# Minibinder variants against a bacterial protein-glutamate methylesterase

Target sequence: MAVGASAGGHRALRTVISRLPADYPLPLLVVQHLHSGDEGGFARGLEHVSALSVVTPCDKQSIEAGRIYVAPANYHMLIEWDRSIALSTDPRVKWSRPSIDVLFDSAARVYRESLAAVILTGANDDGAEGMQAIRDVGGMTIAQDPGTAESPRMPQAAIDAAAIDSVLSLEGIAELLLGLGMGSTAKGRGTE

Starting binder sequence: EPPPPEAFMTDEDIRLSLVEELGDKSKDMKKLLKEENDLEAIAKELEKYDVPEVYKRMLKRLQ

A model of the two together, with the target as the first chain:
């Protein structure tokens, strides 16, 4: 599962992540637009409210079930063919590194129809093209309701650019993700 | 000309970021961040550490 946020994302991600139980089976891959001086504080903030392990990945780290992987500031986070994480210092995308589009594009190529992607509050349109890429490979597309977002531009841009399967409040998104975790164990779906 | 990094943060993003990034610098800083909204006291305590300029800009924005 891939999640992207920008302005308002510190609170929004804590709200969603805090609802996930310790035995939640799906991996989460998180890009928050971070200032270049972040030395892990965003990830620590998530860890304080999370029943799941929150990991700042190393290059070539394998993605494991039930863990939250947070892209570190100053690196793009990409998903490799073997479902490991690559960290890249390629140029910023729309002034951001990490970029949500970089995560979403790479995850779509690897996970295809087994991918669920969530776009939350934010101040620019990063992630909108990536949502279209996820939709094109049959992945599930979820956006925060712009009327509930602290910064509605990012979820609105995704809605305008792609056919979004679900537009939900943060609480609705948390409930949807819980449901995917329960269905995952019953159906034997691949990793996300 | 790129915008400053904090331009993509709300005030709540900034407050939460300051708690997590500066609270680990010392127990005194953690106490100031937890118990007080006195941004001047936090800024004065911050002078004891070599921190990126962005944190100084964040504090000024909240004031």
């Amino acid at each position: 599962m891939a999640v992207g946020a920008s302005a308002g994302g510190h609170r929004a991600l804590r709200t969603v992540i805090s609802r996930l139980p310790a035995d939640y089976p799906l991996p989460l891959l998180v890009v928050q637009h971070l200032h270049s001086g972040d030395e892990g504080g965003f990830a620590r903030g998530l860890e304080h409210v999370s029943a799941l392990s929150v990991v700042t990945p190393c290059d070539k780290q394998s993605i494991e079930a039930g863990r939250i992987y947070v892209a570190p500031a100053n690196y793009h986070m990409l998903i490799e063919w073997d479902r490991s994480i690559a960290l890249s210092t390629d140029p910023r995308v729309k002034w951001s590194r990490p970029s949500i589009d970089v995560l979403f594009d790479s995850a779509a190529r690897v996970y295809r129809e087994s991918l669920a992607a969530v776009i939350l509050t934010g101040a620019n349109d990063d992630g909108a093209e990536g949502m279209q890429a996820i939709r094109d490979v049959g992945g599930m597309t979820i956006a925060q309701d712009p009327g509930t977002a602290e910064s509605p531009r990012m979820p609105q841009a995704a809605i305008d650019a792609a056919a979004i399967d679900s537009v939900l409040s943060l609480e609705g998104i948390a409930e949807l993700l819980l449901g995917l975790g329960m269905g995952s164990t019953a159906k034997g779906r691949g990793t996300e | 000309e790129p915008p400053p990094p904090e331009a993509f943060m709300t005030d709540e993003d900034i407050r939460l970021s300051l708690v997590e990034e500066l609270g680990d610098k010392s127990k005194d800083m953690k106490k100031l961040l937890k118990e007080e909204n006195d941004l001047e006291a936090i800024a004065k305590e911050l002078e004891k550490y070599d921190v990126p300029e962005v944190y100084k800009r964040m504090l000024k924005r909240l004031q």

All structures and effects described here are computed predictions, and none has been measured.

Variant 1. The replacements P5I, in the binder's N-terminal loop, and L16W and D24S, in helix 1, are predicted to impair binding. In the parent sequence, P5 rests on target H35, L16 lies against target H10, R11 and R14, and D24 only grazes target R44. The variant has no reliable placement. Tryptophan may be too bulky for the leucine's space, but its effect cannot be separated from the others.

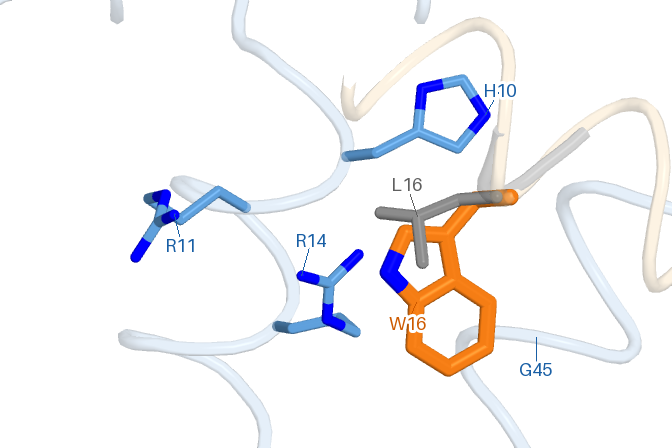
L16W beside target H10, R11 and R14, with the old side chain in gray, the new one in orange and target residues in blue. In every panel, a dashed line is a polar contact in that particular model; some don't hold up in repeat predictions, and the text doesn't count them.

Variant 2. Together, E20Y, E21F and D24M in helix 1 are predicted to be neutral. Y20 trades the glutamate's salt bridge to target R14 and hydrogen bond to target H48 for packing against target H10, G41, F42 and G45. M24 reaches target G40, G41 and R44. F21 makes no lasting contact, whereas E21 bonds to the target backbone at E39 and G41 and pairs with target R44. New packing plausibly offsets the lost polar contacts, and the parent sequence stays.

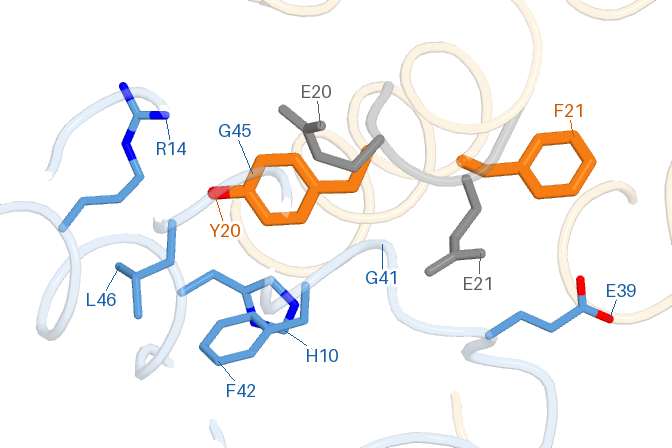
E20Y and E21F with target H10, R14, E39, G41, F42 and G45.

Variant 3. With F8I in the N-terminal loop and E20T in helix 1, predicted binding is about unchanged. I8 settles against target H33 and L34, while F8 only brushes the surface. The shorter T20 holds target R14 through a hydrogen bond instead of a salt bridge and no longer reaches target G45 or H48. Binder S17 also loses its bond to target H35. Gains and losses may cancel, and neither replacement is kept.

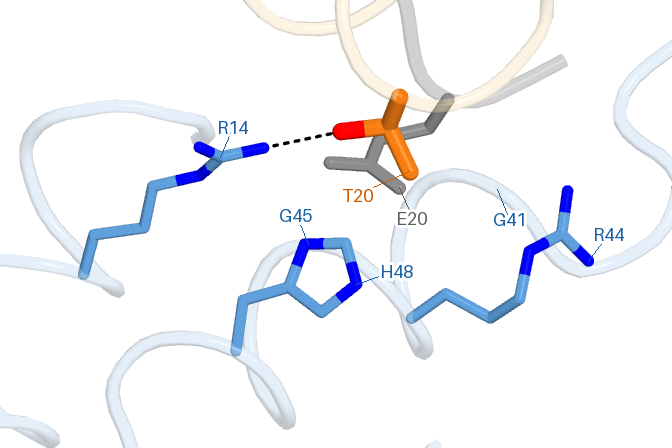
E20T with target R14, G41, R44, G45 and H48.

Variant 4. Helix 1 receives E12D, E20W and D24M, and the modelled interface improves greatly. D12 preserves the salt bridge to target R11, although it sits near the like charge of target E150. W20 lies against target H10, R14, F42 and G45, and M24 covers target E39 through G41 and R44. Glycines leave room for large side chains to approach the target helix, which probably suits this pair. Variant 2 has the same methionine without a net gain, so the indole or the retention of E21 may matter. All three replacements enter the parent sequence.

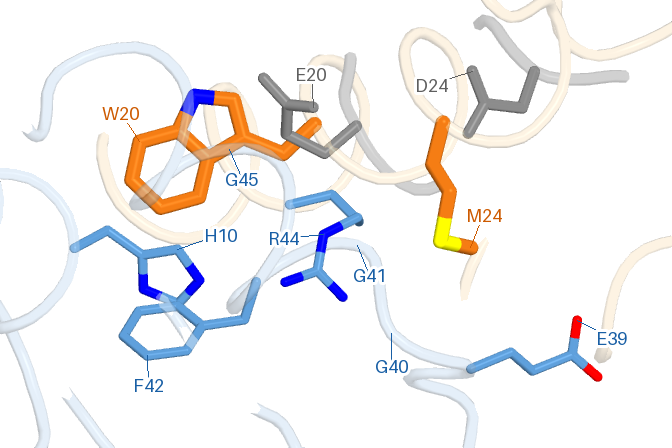
E20W and D24M with target H10, E39, G40, G41, F42, R44 and G45.

Variant 5. P5S in the N-terminal loop, S17N in helix 1 and K30G in helix 2 leave predicted binding much the same. S5 adds hydrogen bonds to the backbone and side chain of target S36. N17 keeps the serine's bond to target H35 and adds bonds to target H10 and D38. Position 30 hardly meets target H48 in either form. The extra bonds bring no net gain, perhaps because glycine destabilizes the helix, and the set is dropped.

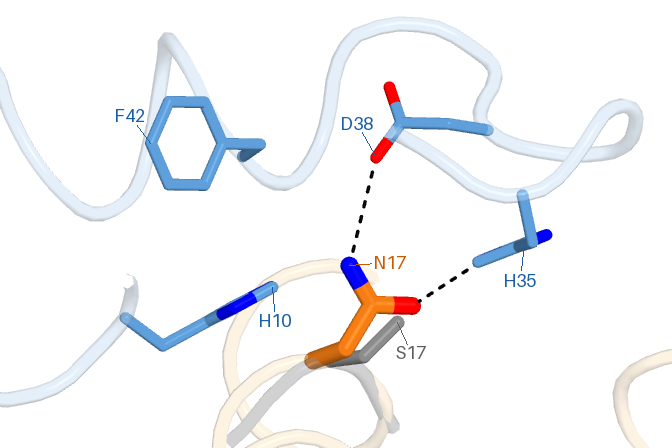
S17N with target H10, H35, D38 and F42.

Variant 6. Combining D13T and E21T in helix 1 with Y55H in helix 4 is predicted to be deleterious. In the parent sequence, D13 accepts hydrogen bonds from the target backbone at G8 to H10, near the start of a helix, where a carboxylate is well suited. E21 and Y55 hold the target stretch from H35 to G41. The variant moves to another surface, with T13 at target L168, E175 and L176, T21 at target L180 and H55 at target M182. Losing these polar anchors probably releases the original site.

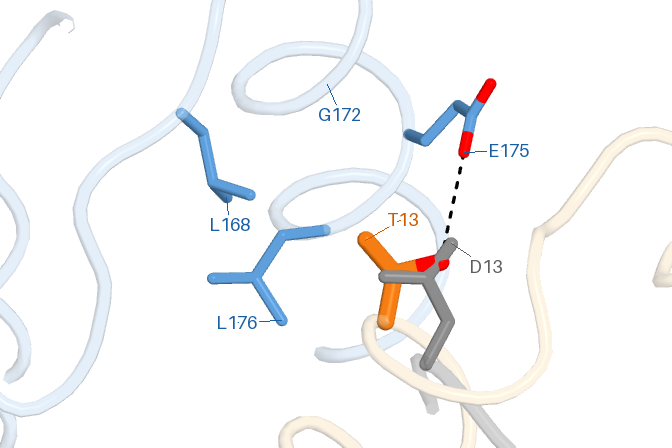
D13T with target L168, G172, E175 and L176, the old binder laid onto the new pose.

Variant 7. Predicted binding is far weaker with F8S in the N-terminal loop and D13Y and M24D in helix 1. No dependable arrangement of the complex emerges. F8 has little contact to lose, but tyrosine is a poor substitute for the compact carboxylate at target G8 to H10. Aspartate at 24 also puts a negative charge where methionine lies against target E39. Either could contribute.

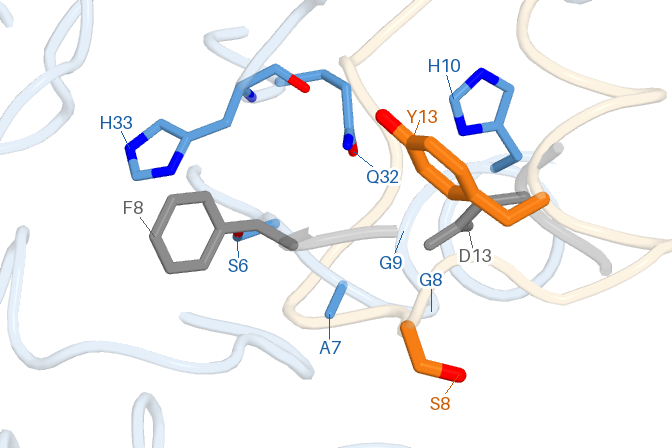
D13Y and F8S near target S6 to H10, Q32 and H33, the variant laid onto the earlier design's pose.

Variant 8. M9Q in the N-terminal loop, L16V in helix 1 and L33Y in helix 2 are predicted to impair binding severely. The original residues make nonpolar contacts: M9 with target H35, L16 with target H10, R11 and R14, and L33 with target H48. The variant's position is uncertain, so its contacts cannot be read. A shorter side chain at 16 and added polarity at 9 and 33 may loosen the packing.

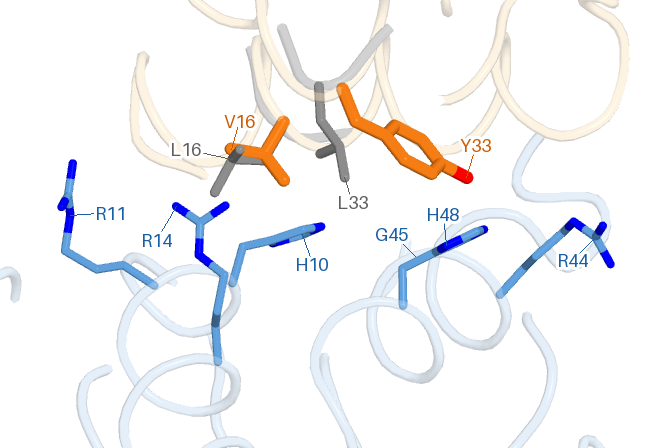
L16V and L33Y with target H10, R11, R14, R44, G45 and H48.

Variant 9. When S17N in helix 1 is paired with L33F in helix 2, the modelled interface deteriorates sharply. N17 bonds to target H35 and D38 but leaves target H10, and F33 fails to keep the leucine's contact with target H48. Binder W20 shifts away from target H10, R14 and F42 toward G41 and R44. That displacement may be the cost. Since N17 is tolerated in variant 5, the combination could be responsible.

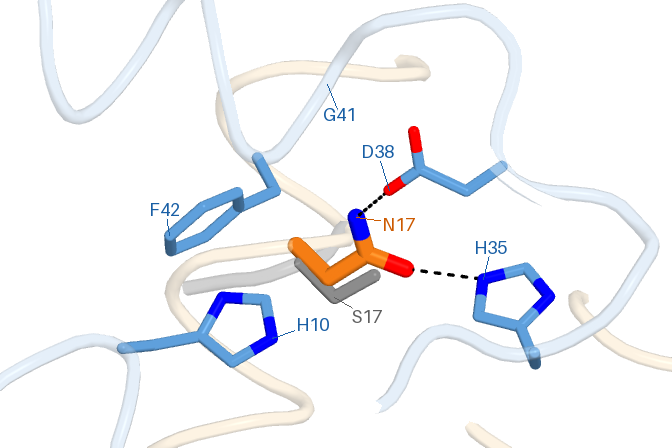
S17N with target H10, H35, D38, G41 and F42.

Variant 10. The helix 1 replacements D12S, W20L and E21D are predicted to be strongly deleterious. The binder finds no well-defined position. Serine cannot form the salt bridge to target R11, leucine offers less surface than tryptophan to target H10, R14, F42 and G45, and aspartate may fall short of the target backbone at E39 and G41. Their individual shares are unknown.

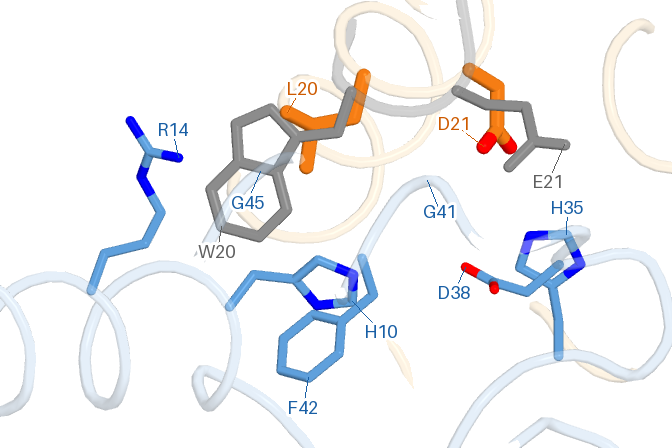
W20L and E21D with target H10, R14, H35, D38, G41, F42 and G45.

Variant 11. F8P in the N-terminal loop, with M29L and L33K in helix 2, makes predicted binding much weaker. In the parent sequence, M29 lies along target R44, G45 and H48, with L33 also on H48. The variant cannot be placed with confidence. Lysine would bring positive charge toward an arginine-rich face, branched leucine may fit less well than methionine, and proline may distort the loop.

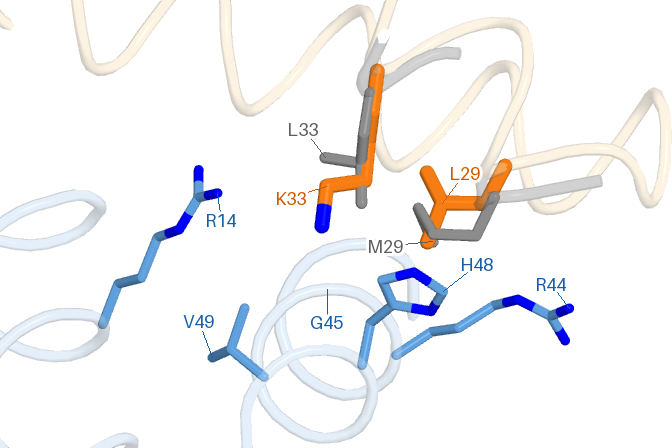
M29L and L33K with target R14, R44, G45, H48 and V49.

Variant 12. With E21Q and M24K in helix 1 and Y55F in helix 4, the modelled interface deteriorates markedly. No trustworthy complex is obtained. Phenylalanine lacks the hydroxyl that Y55 offers to target H35 and G37, and lysine would place a positive charge beside target R44. Glutamine should ease repulsion from target D38 and E39, but may accept backbone hydrogen bonds less strongly than glutamate.

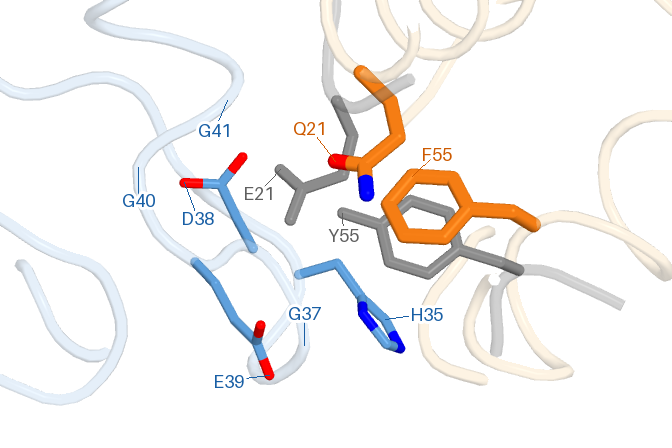
E21Q and Y55F with target H35 and G37 to G41.

Variant 13. F8M and M9N in the N-terminal loop, plus S17H in helix 1, are predicted to impair binding greatly. The binder's placement is again unresolved. In the parent sequence, M9 covers target H35, and the small S17 bonds to that ring while touching target H10. Histidine could crowd this space, and asparagine would offer less nonpolar surface.

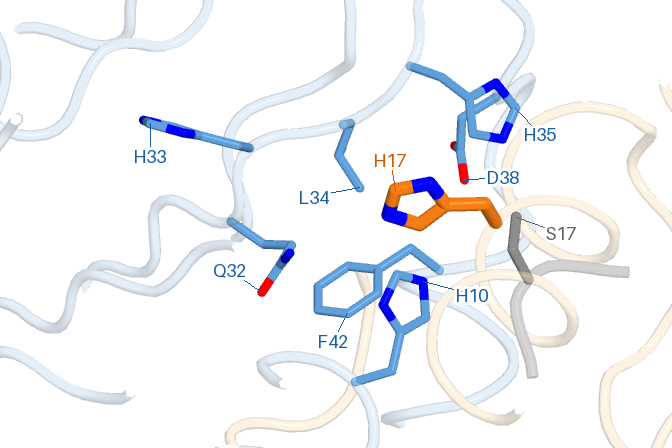
S17H near target H10, Q32 to H35, D38 and F42, the variant laid onto the earlier design's pose.

Variant 14. P5S in the N-terminal loop, L32M in helix 2 and A43R in helix 3 are predicted to be beneficial. S5 keeps the proline's contact with target H35 and adds hydrogen bonds to target S36. Neither position 32 nor 43 has a persistent target contact, before or after. Binder S17 loses touch with target H10, and Y55 loses its bond to target H35. The same serine gives no net gain in variant 5, so the contacts explain this result only partly. All three replacements are carried forward.

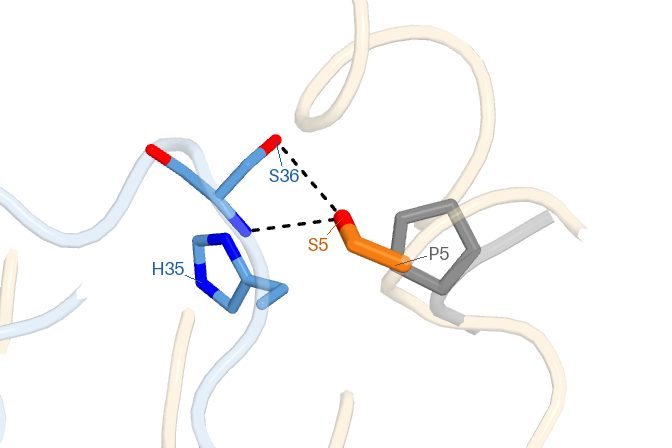
P5S with target H35 and S36.

Variant 15. L33F in helix 2 and V54T in helix 4 are predicted to improve binding. F33 extends the leucine's contact with target H48 to R14, G45 and V49. T54 stays against target H35, adds a hydrogen bond to it and reaches target G37. Binder F8 gains packing on target S6 and A7, while D13 loses its contacts with target H10. Unlike in variant 9, F33 is accompanied by S17 and sits firmly on the target helix, suggesting that its fit depends on context. Both replacements join the parent sequence.

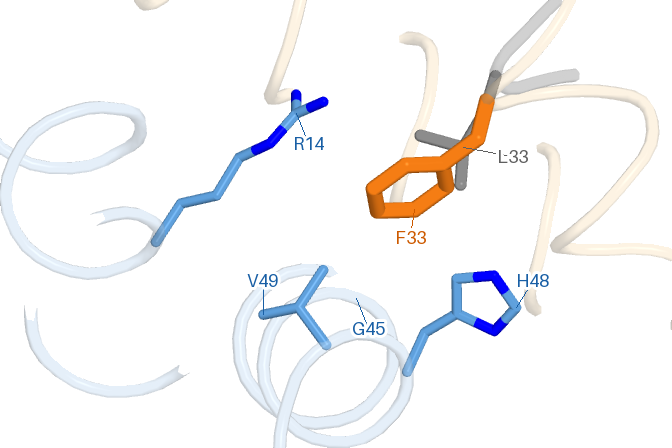
L33F with target R14, G45, H48 and V49.

Variant 16. Predicted binding is far weaker after S5N, F8M and M9N in the N-terminal loop. In the parent sequence, S5 bonds to target S36, F8 lies against target S6, A7, H33 and L34, and M9 covers target H35. The variant has no convincing binding mode. F8M and M9N also occur in variant 13, which casts suspicion on the pair without singling out either.

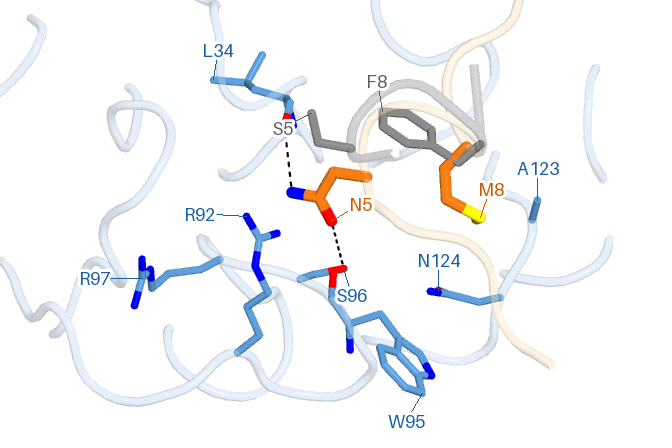
F8M and S5N with target L34, R92, W95, S96, R97, A123 and N124.

The best design is variant 15, which carries P5S, E12D, E20W, D24M, L32M, L33F, A43R and V54T. Its interface is modelled with confidence, and its predicted binding is far stronger than that of the starting binder.

Final sequence: EPPPSEAFMTDDDIRLSLVWELGMKSKDMKKMFKEENDLEAIRKELEKYDVPETYKRMLKRLQ

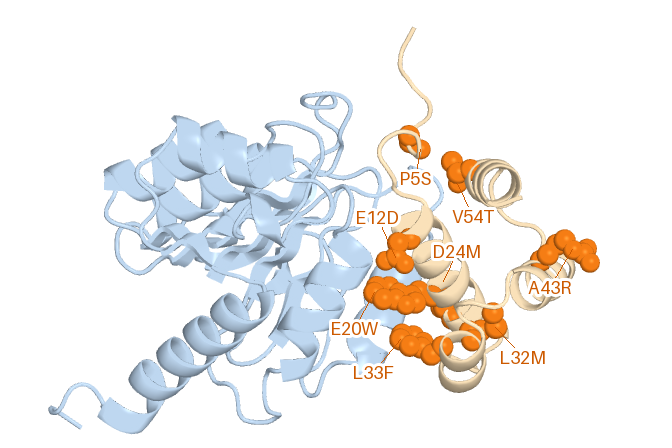
The final complex, with the target pale blue, the binder pale orange and side chains that differ from the start as orange spheres.

The predictions favor large nonpolar side chains along the target surface formed by H10, R14 and G41 to V49: binder W20, M24, M29 and, in a suitable context, F33, with L16 beside them. They favor carboxylates at binder 13 and 21 for the exposed target backbone at G8 and G9 and at E39 and G41, and acids at binder 12 and 36 opposite target R11 and R14. Around target H35 to G37, they favor hydroxyl groups at binder 5, 17, 54 and 55, supported by packing from F8 and M9.

The changes to avoid are removing the D13 carboxylate, making position 9 polar, resizing L16, putting charge at 24 or lysine at 33, and pairing N17 with F33. Every variant combines replacements, so these preferences are inferences from groups of changes.